# Side-chain swaps in a minibinder for a Rickettsia protein

The target is the putative pterin-4-alpha-carbinolamine dehydratase from Rickettsia canadensis.

Target sequence: MTVLSEKKCIPCEGGVPPLEKKEIDKLLAELQNEWQVNELGHLYKKYKFPNFVKALDFANKIAAIAEQEVHHPNLNISWGVCNVEIWTHKINGLTENDFILAAKIESKI

Starting minibinder: HHVRESEEEGPDGLTLTLTLPDIDDPAYRRENARAFLRWLDRIRDRAGADPKFNSVTIQFAEEIDEQGRPTRRLTATLENLQ

A model of the two together, with the target as the first chain:
Amino acid sequence: MTVLSEKKCIPCEGGVPPLEKKEIDKLLAELQNEWQVNELGHLYKKYKFPNFVKALDFANKIAAIAEQEVHHPNLNISWGVCNVEIWTHKINGLTENDFILAAKIESKI
Amino acid sequence: HHVRESEEEGPDGLTLTLTLPDIDDPAYRRENARAFLRWLDRIRDRAGADPKFNSVTIQFAEEIDEQGRPTRRLTATLENLQ
């Protein structure tokens, strides 16, 4: 069983280097669940819903998880869709925290 | 420490904005979380009350205020898209 969802995000003060491709590929394999890295180098997943209210309910749940971890995604809720985008702004790249948040989202949905 | 909210009605839709100050200060984490979740509930209520809306875009941005303190701006755009 992967332990990503059991980890705690550690505050990043900007001194941590971004993960390199080898590390990203390893964490993606551990995370699974169709998460990918988009053109901007951000962790990304699209969730689909039958209606508008279900997508908004999902966004509320993600927001609560993000607050507990003190690490926040960008959310784009469009017609029947919630796009979730995660990266570490201070380094403009990916850290383990981004993958921890994604794993916690998956464990609680 | 003052959470700010605004609302702007336009020809193509409704824009609601939330600004959370002091996002790096643990002392305000709970207050900011409550403001954020309440704001999301407001978006849901507004989108549900007017059936013309079929899209909500929520974007997050981190900004620096006039005192050099980090803030988080959330922008929700409620639209009637094709």

All structures and effects described here are computed, not measured in experiments.

1. What does A47V+I58V do to the starting binder? A47, in helix 1, rests on target F52, while I58, in strand 3, pairs its backbone with target L75. The mutant is predicted to destabilize the complex. V47 adds target L56 and V58 keeps the pairing, so the contacts don't explain the loss.

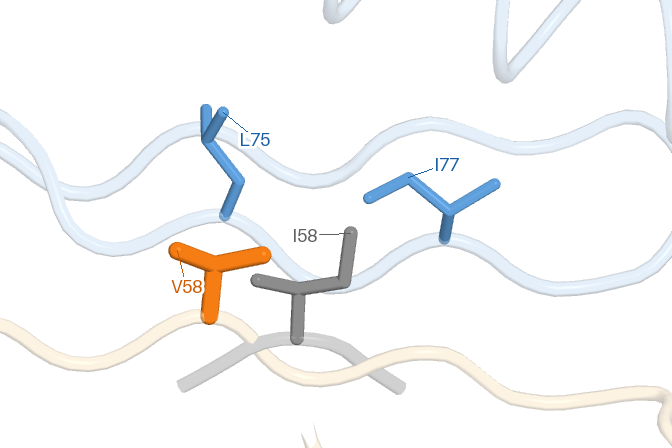
I58V beside target L75 and I77, with the old side chain gray, the new one orange and target residues blue. The close-ups each come from a single predicted structure, whose polar contacts are dashed; the description keeps to bonds found in a majority of the models.

2. How does P21L+T57S compare? P21, in strand 2, has no steady partner, and T57, in strand 3, grazes target N76. Predicted stability hardly moves, and the start remains the running best. L21 stays unengaged and S57 only brushes target L75 and N76, which may be why little changes.

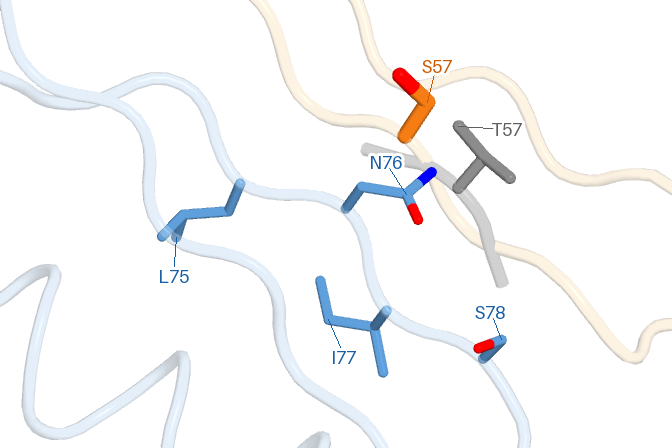
T57S near target L75, N76, I77 and S78.

3. What happens with F36Y+L40M+E62D? In helix 1, F36 meets target A63 and L40 meets target N60 and A63, while E62, in strand 3, skims target H89. The trio is predicted to stabilize the complex greatly and becomes the running best. Y36 extends to target E67 and H72, M40 keeps target A63 and hydrogen bonds through its backbone to target N60, and D62 stays marginal. Broader coverage by the helix probably helps, though no single swap can take the credit.

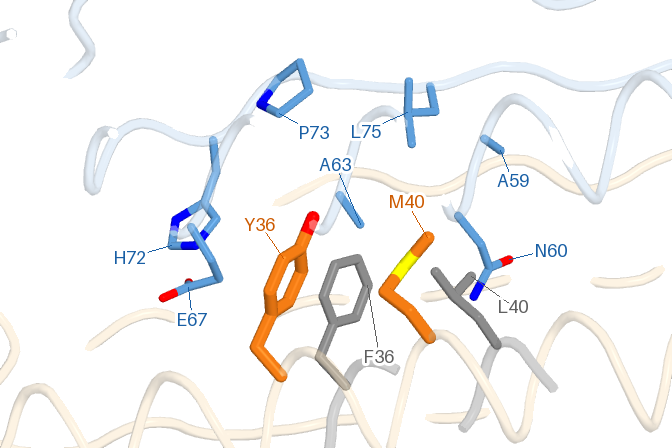
F36Y and L40M with nearby target residues, including N60, A63, E67 and H72.

4. What about F60P in strand 3? F60 lies against target H72 and H89, and its backbone hydrogen bonds to target N74. Proline is predicted to stabilize the complex and is carried forward. P60 gives up that bond but nestles against target H72, P73 and N74. Its compact ring may be one good way to fit this surface.

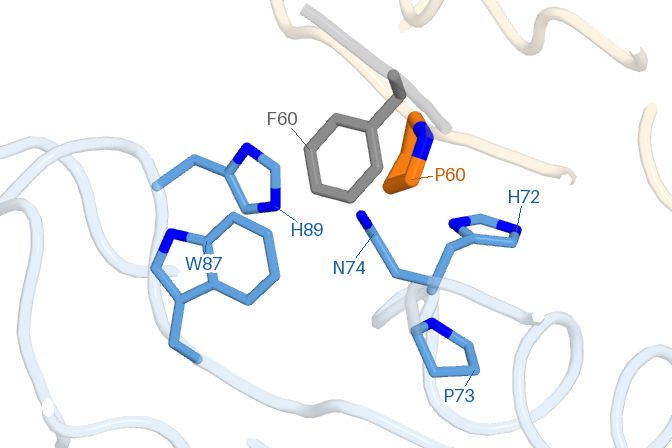
F60P among target H72, P73, N74, W87 and H89.

5. How does P60Y fare in place of the proline touching target H72, P73 and N74? The modelled complex is about as stable as before, so P60 stays. Y60 meets target H72 and H89, as phenylalanine did. The contacts don't show why tyrosine matches proline when phenylalanine falls short.

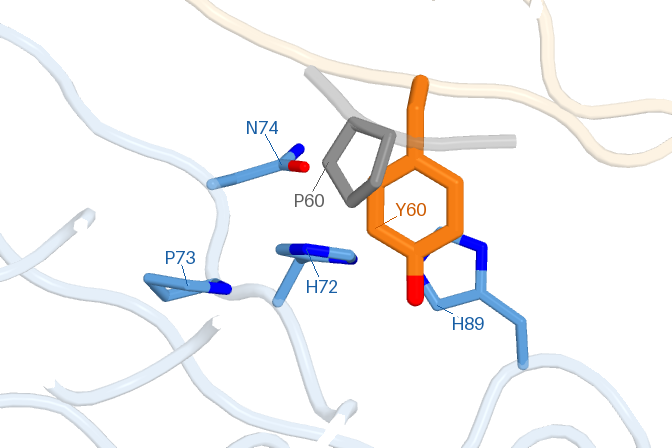
P60Y beside target H72, P73, N74 and H89.

6. What does R44Y do in helix 1? R44 lies along target L56, D57 and N60 and forms a salt bridge with that aspartate. This swap is predicted to destabilize the complex. Y44 keeps those neighbors, adds target V53 and hydrogen bonds to target D57, but a neutral ring apparently cannot replace the charge pair.

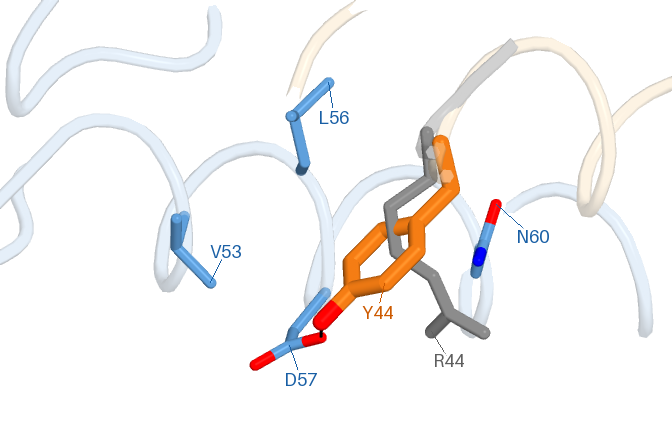
R44Y facing target V53, L56, D57 and N60.

7. And R44E+R72Q? R44 bridges to target D57, while R72, in strand 4, leans on and hydrogen bonds to target H72. The prediction is a destabilized complex. Q72 preserves both interactions, but E44 puts a negative charge beside target D57. Trading attraction for repulsion is the likely cause, consistent with the result for R44Y.

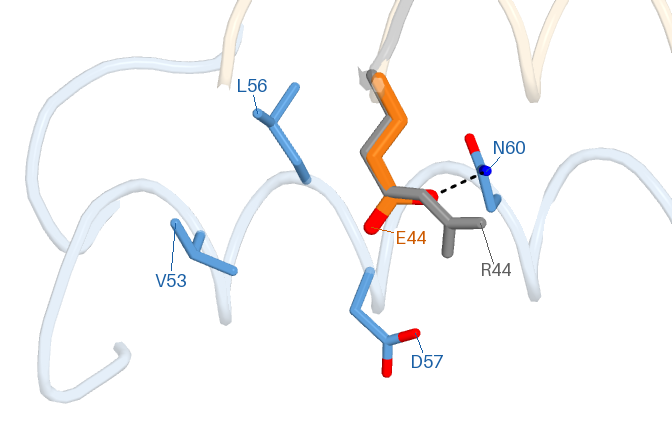
R44E facing target V53, L56, D57 and N60.

8. What is the effect of D41L, at a helix 1 position that hydrogen bonds to target N60? Computed stability is essentially unchanged, and the running best stands. L41 only brushes target N60, suggesting that the aspartate's bond is dispensable.

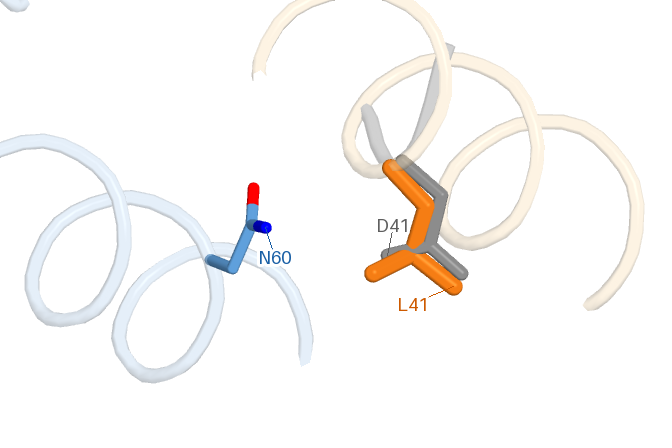
D41L next to target N60.

9. Where does D22M+D41R land? D22, in a loop, grazes target K90, and D41 has its hydrogen bond to target N60. Together the swaps are predicted to stabilize the complex, and both join the running best. M22 skims target V70, while R41 bonds to target N60 through its backbone. These sparse contacts don't explain the gain, though D41L suggests that removing the charge at position 41 is not enough by itself.

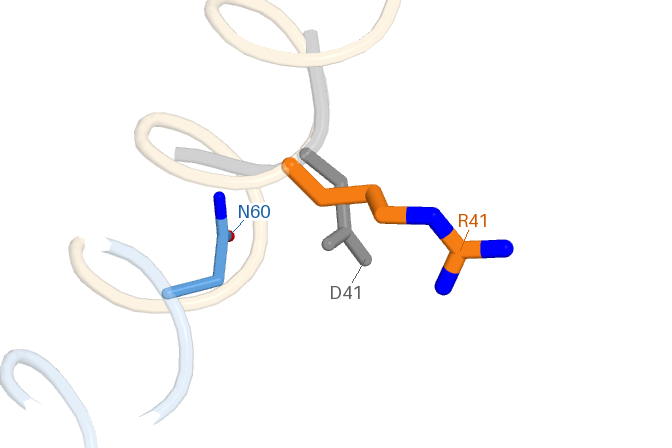
D41R next to target N60.

10. What follows from L37W, where the helix 1 leucine sits on target A63 and A64? Tryptophan is predicted to destabilize the complex. W37 finds no steady partner, and binder M40 loses its contact with target A59 and its backbone bond to target N60. The ring is probably too bulky for the place where the helices meet.

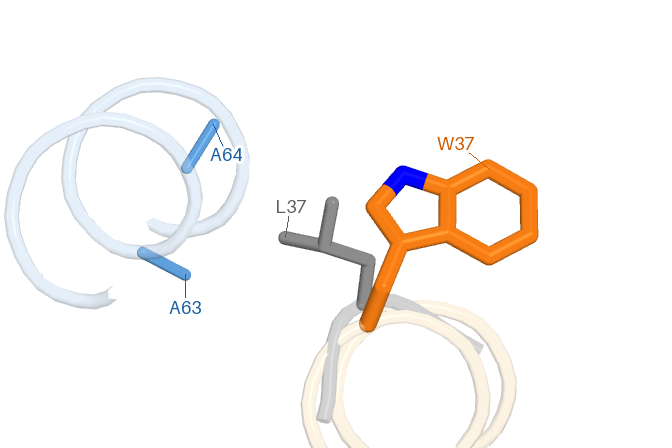
L37W opposite target A63 and A64.

11. How does G48V+S55H behave? G48, in helix 1, lightly touches target V53 and L56, and S55, in strand 3, does the same with target F52 and I77. Predicted stability holds level, and neither swap is kept. V48 settles on target V53, while H55 meets target S78 and hydrogen bonds to target N76. Binder T57 loses its own bond to that asparagine, so gains and losses may cancel.

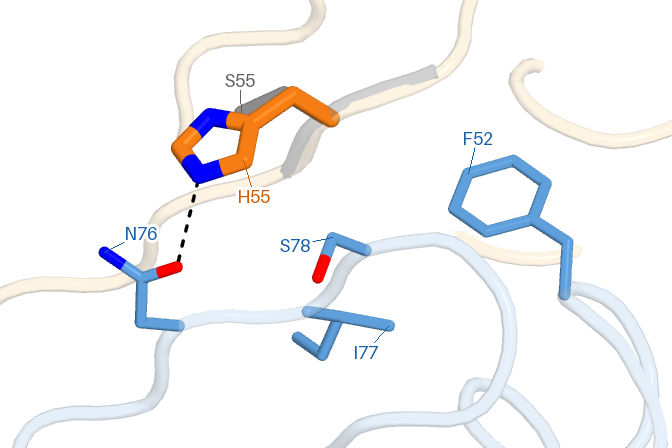
S55H near target F52, N76, I77 and S78.

12. What about T19I+R29M+G48V? T19, in strand 2, has no steady partner, while in helix 1, R29 rests on target V70 and G48 grazes target V53 and L56. The complex is predicted to be about equally stable, leaving the running best in place. I19 stays unengaged, M29 only skims target V70, and V48 again reaches target V53. These contacts toward the ends of the helix seem to count for little.

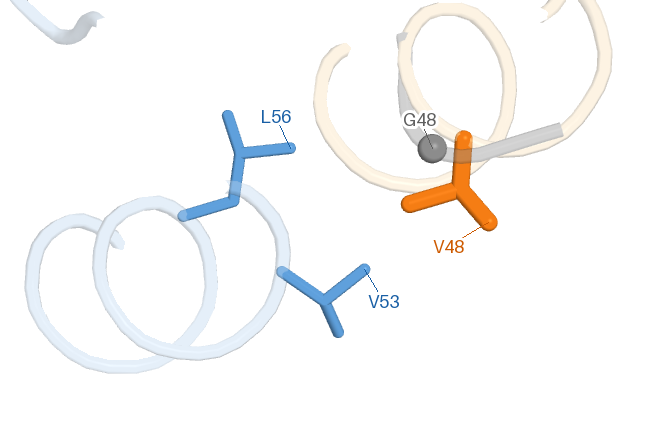
G48V beside target V53 and L56.

13. What does Y36M+S55F+I58W do? Y36 spans target A63, E67 and H72, S55 brushes target F52 and I77, and I58 both pairs with and leans on target L75. This mutant is predicted to destabilize the complex severely. M36 loses target H72, F55 meets target N76 and S78, and W58 adds target H72 and P73. Binder A33 and L37 lose contacts with the target helix, hinting that tryptophan wedges the surfaces apart, although the other swaps may contribute.

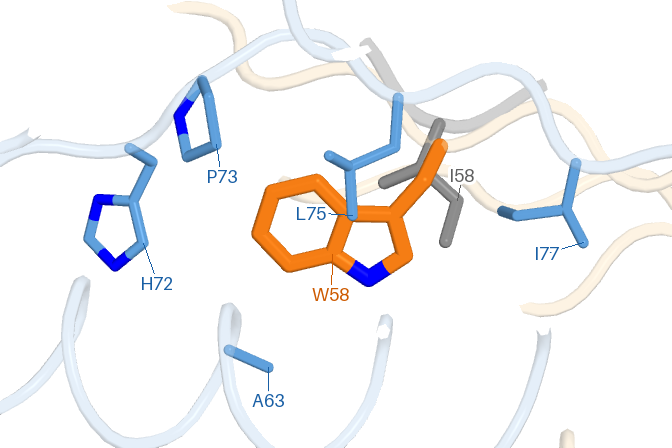
I58W among target A63, H72, P73, L75 and I77.

14. How does strand 3 respond to N54L+I58E? N54 lightly touches target F52, I77, S78 and W79, and I58 lies against target L75. A large destabilization is predicted. The mutant cannot be placed reliably on the target, so its contacts are unknown. Putting a charge against a nonpolar leucine is a plausible cause, but N54L cannot be ruled out.

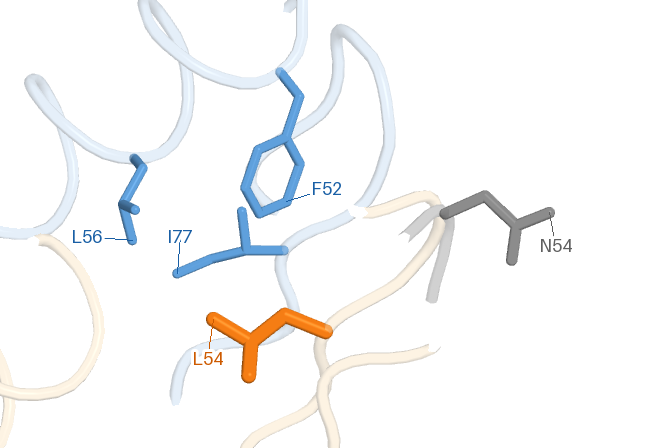
N54L near target F52, L56 and I77, with the old binder laid onto the new pose.

15. What comes of M22I+S55L+I58W? M22 skims target V70, S55 grazes target F52 and I77, and I58 rests on target L75. The modelled complex is strongly destabilized. I22 has no steady partner, L55 meets target S78, and W58 keeps its pairing and adds target P73, while binder M40 loses its hold on target A59 and N60. Bulk at position 58 is again a suspect, though both tryptophan mutants also put a nonpolar residue at position 55.

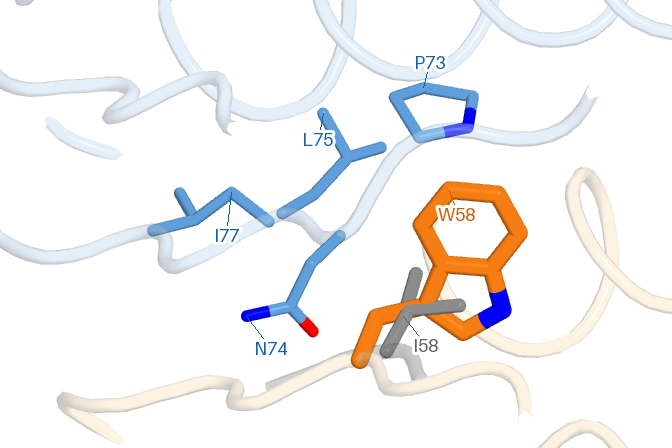
I58W beside target P73, N74, L75 and I77.

The best design overall is mutant 9, which carries D22M+F36Y+L40M+D41R+F60P+E62D and is predicted to form a far more stable complex than the start, with a confidently modelled interface.

Final sequence: HHVRESEEEGPDGLTLTLTLPMIDDPAYRRENARAYLRWMRRIRDRAGADPKFNSVTIQPADEIDEQGRPTRRLTATLENLQ

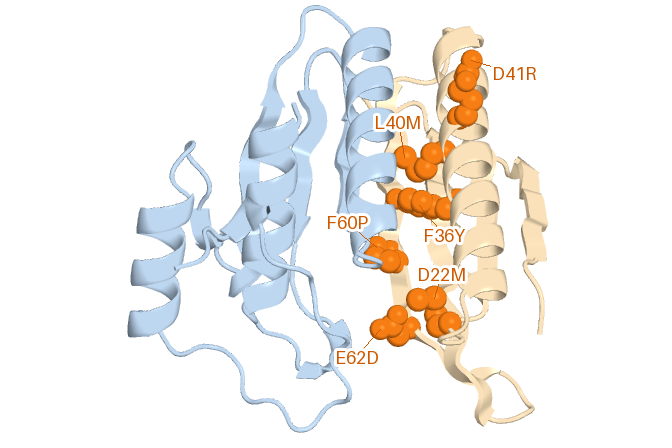
The whole final complex, with the target pale blue, the binder pale orange and the side chains that differ from the start as orange spheres.

The predictions favor a binder that lays helix 1 along the target's helix and pairs strand 3, through binder V56 and I58, with the backbone of target I77 and L75. On the binder's helix, they favor leucine at 37 against target A63 and A64, and a positive charge at 44 opposite target D57. Tyrosine at 36 and methionine at 40 cover the area around target A63, though they are supported only as a group with E62D, just as D22M and D41R are supported only as a pair.

On the binder's strand, they favor a medium-sized nonpolar isoleucine at 58 and either proline or tyrosine at 60, near target H72. Extra contacts from binder positions 48 and 55 bring no evident gain. The predictions argue against tyrosine or an acid at 44 and a bulky ring at 37. They also suggest leaving I58 alone, since every mutant that shrinks, enlarges or charges it fares worse, albeit always alongside other swaps.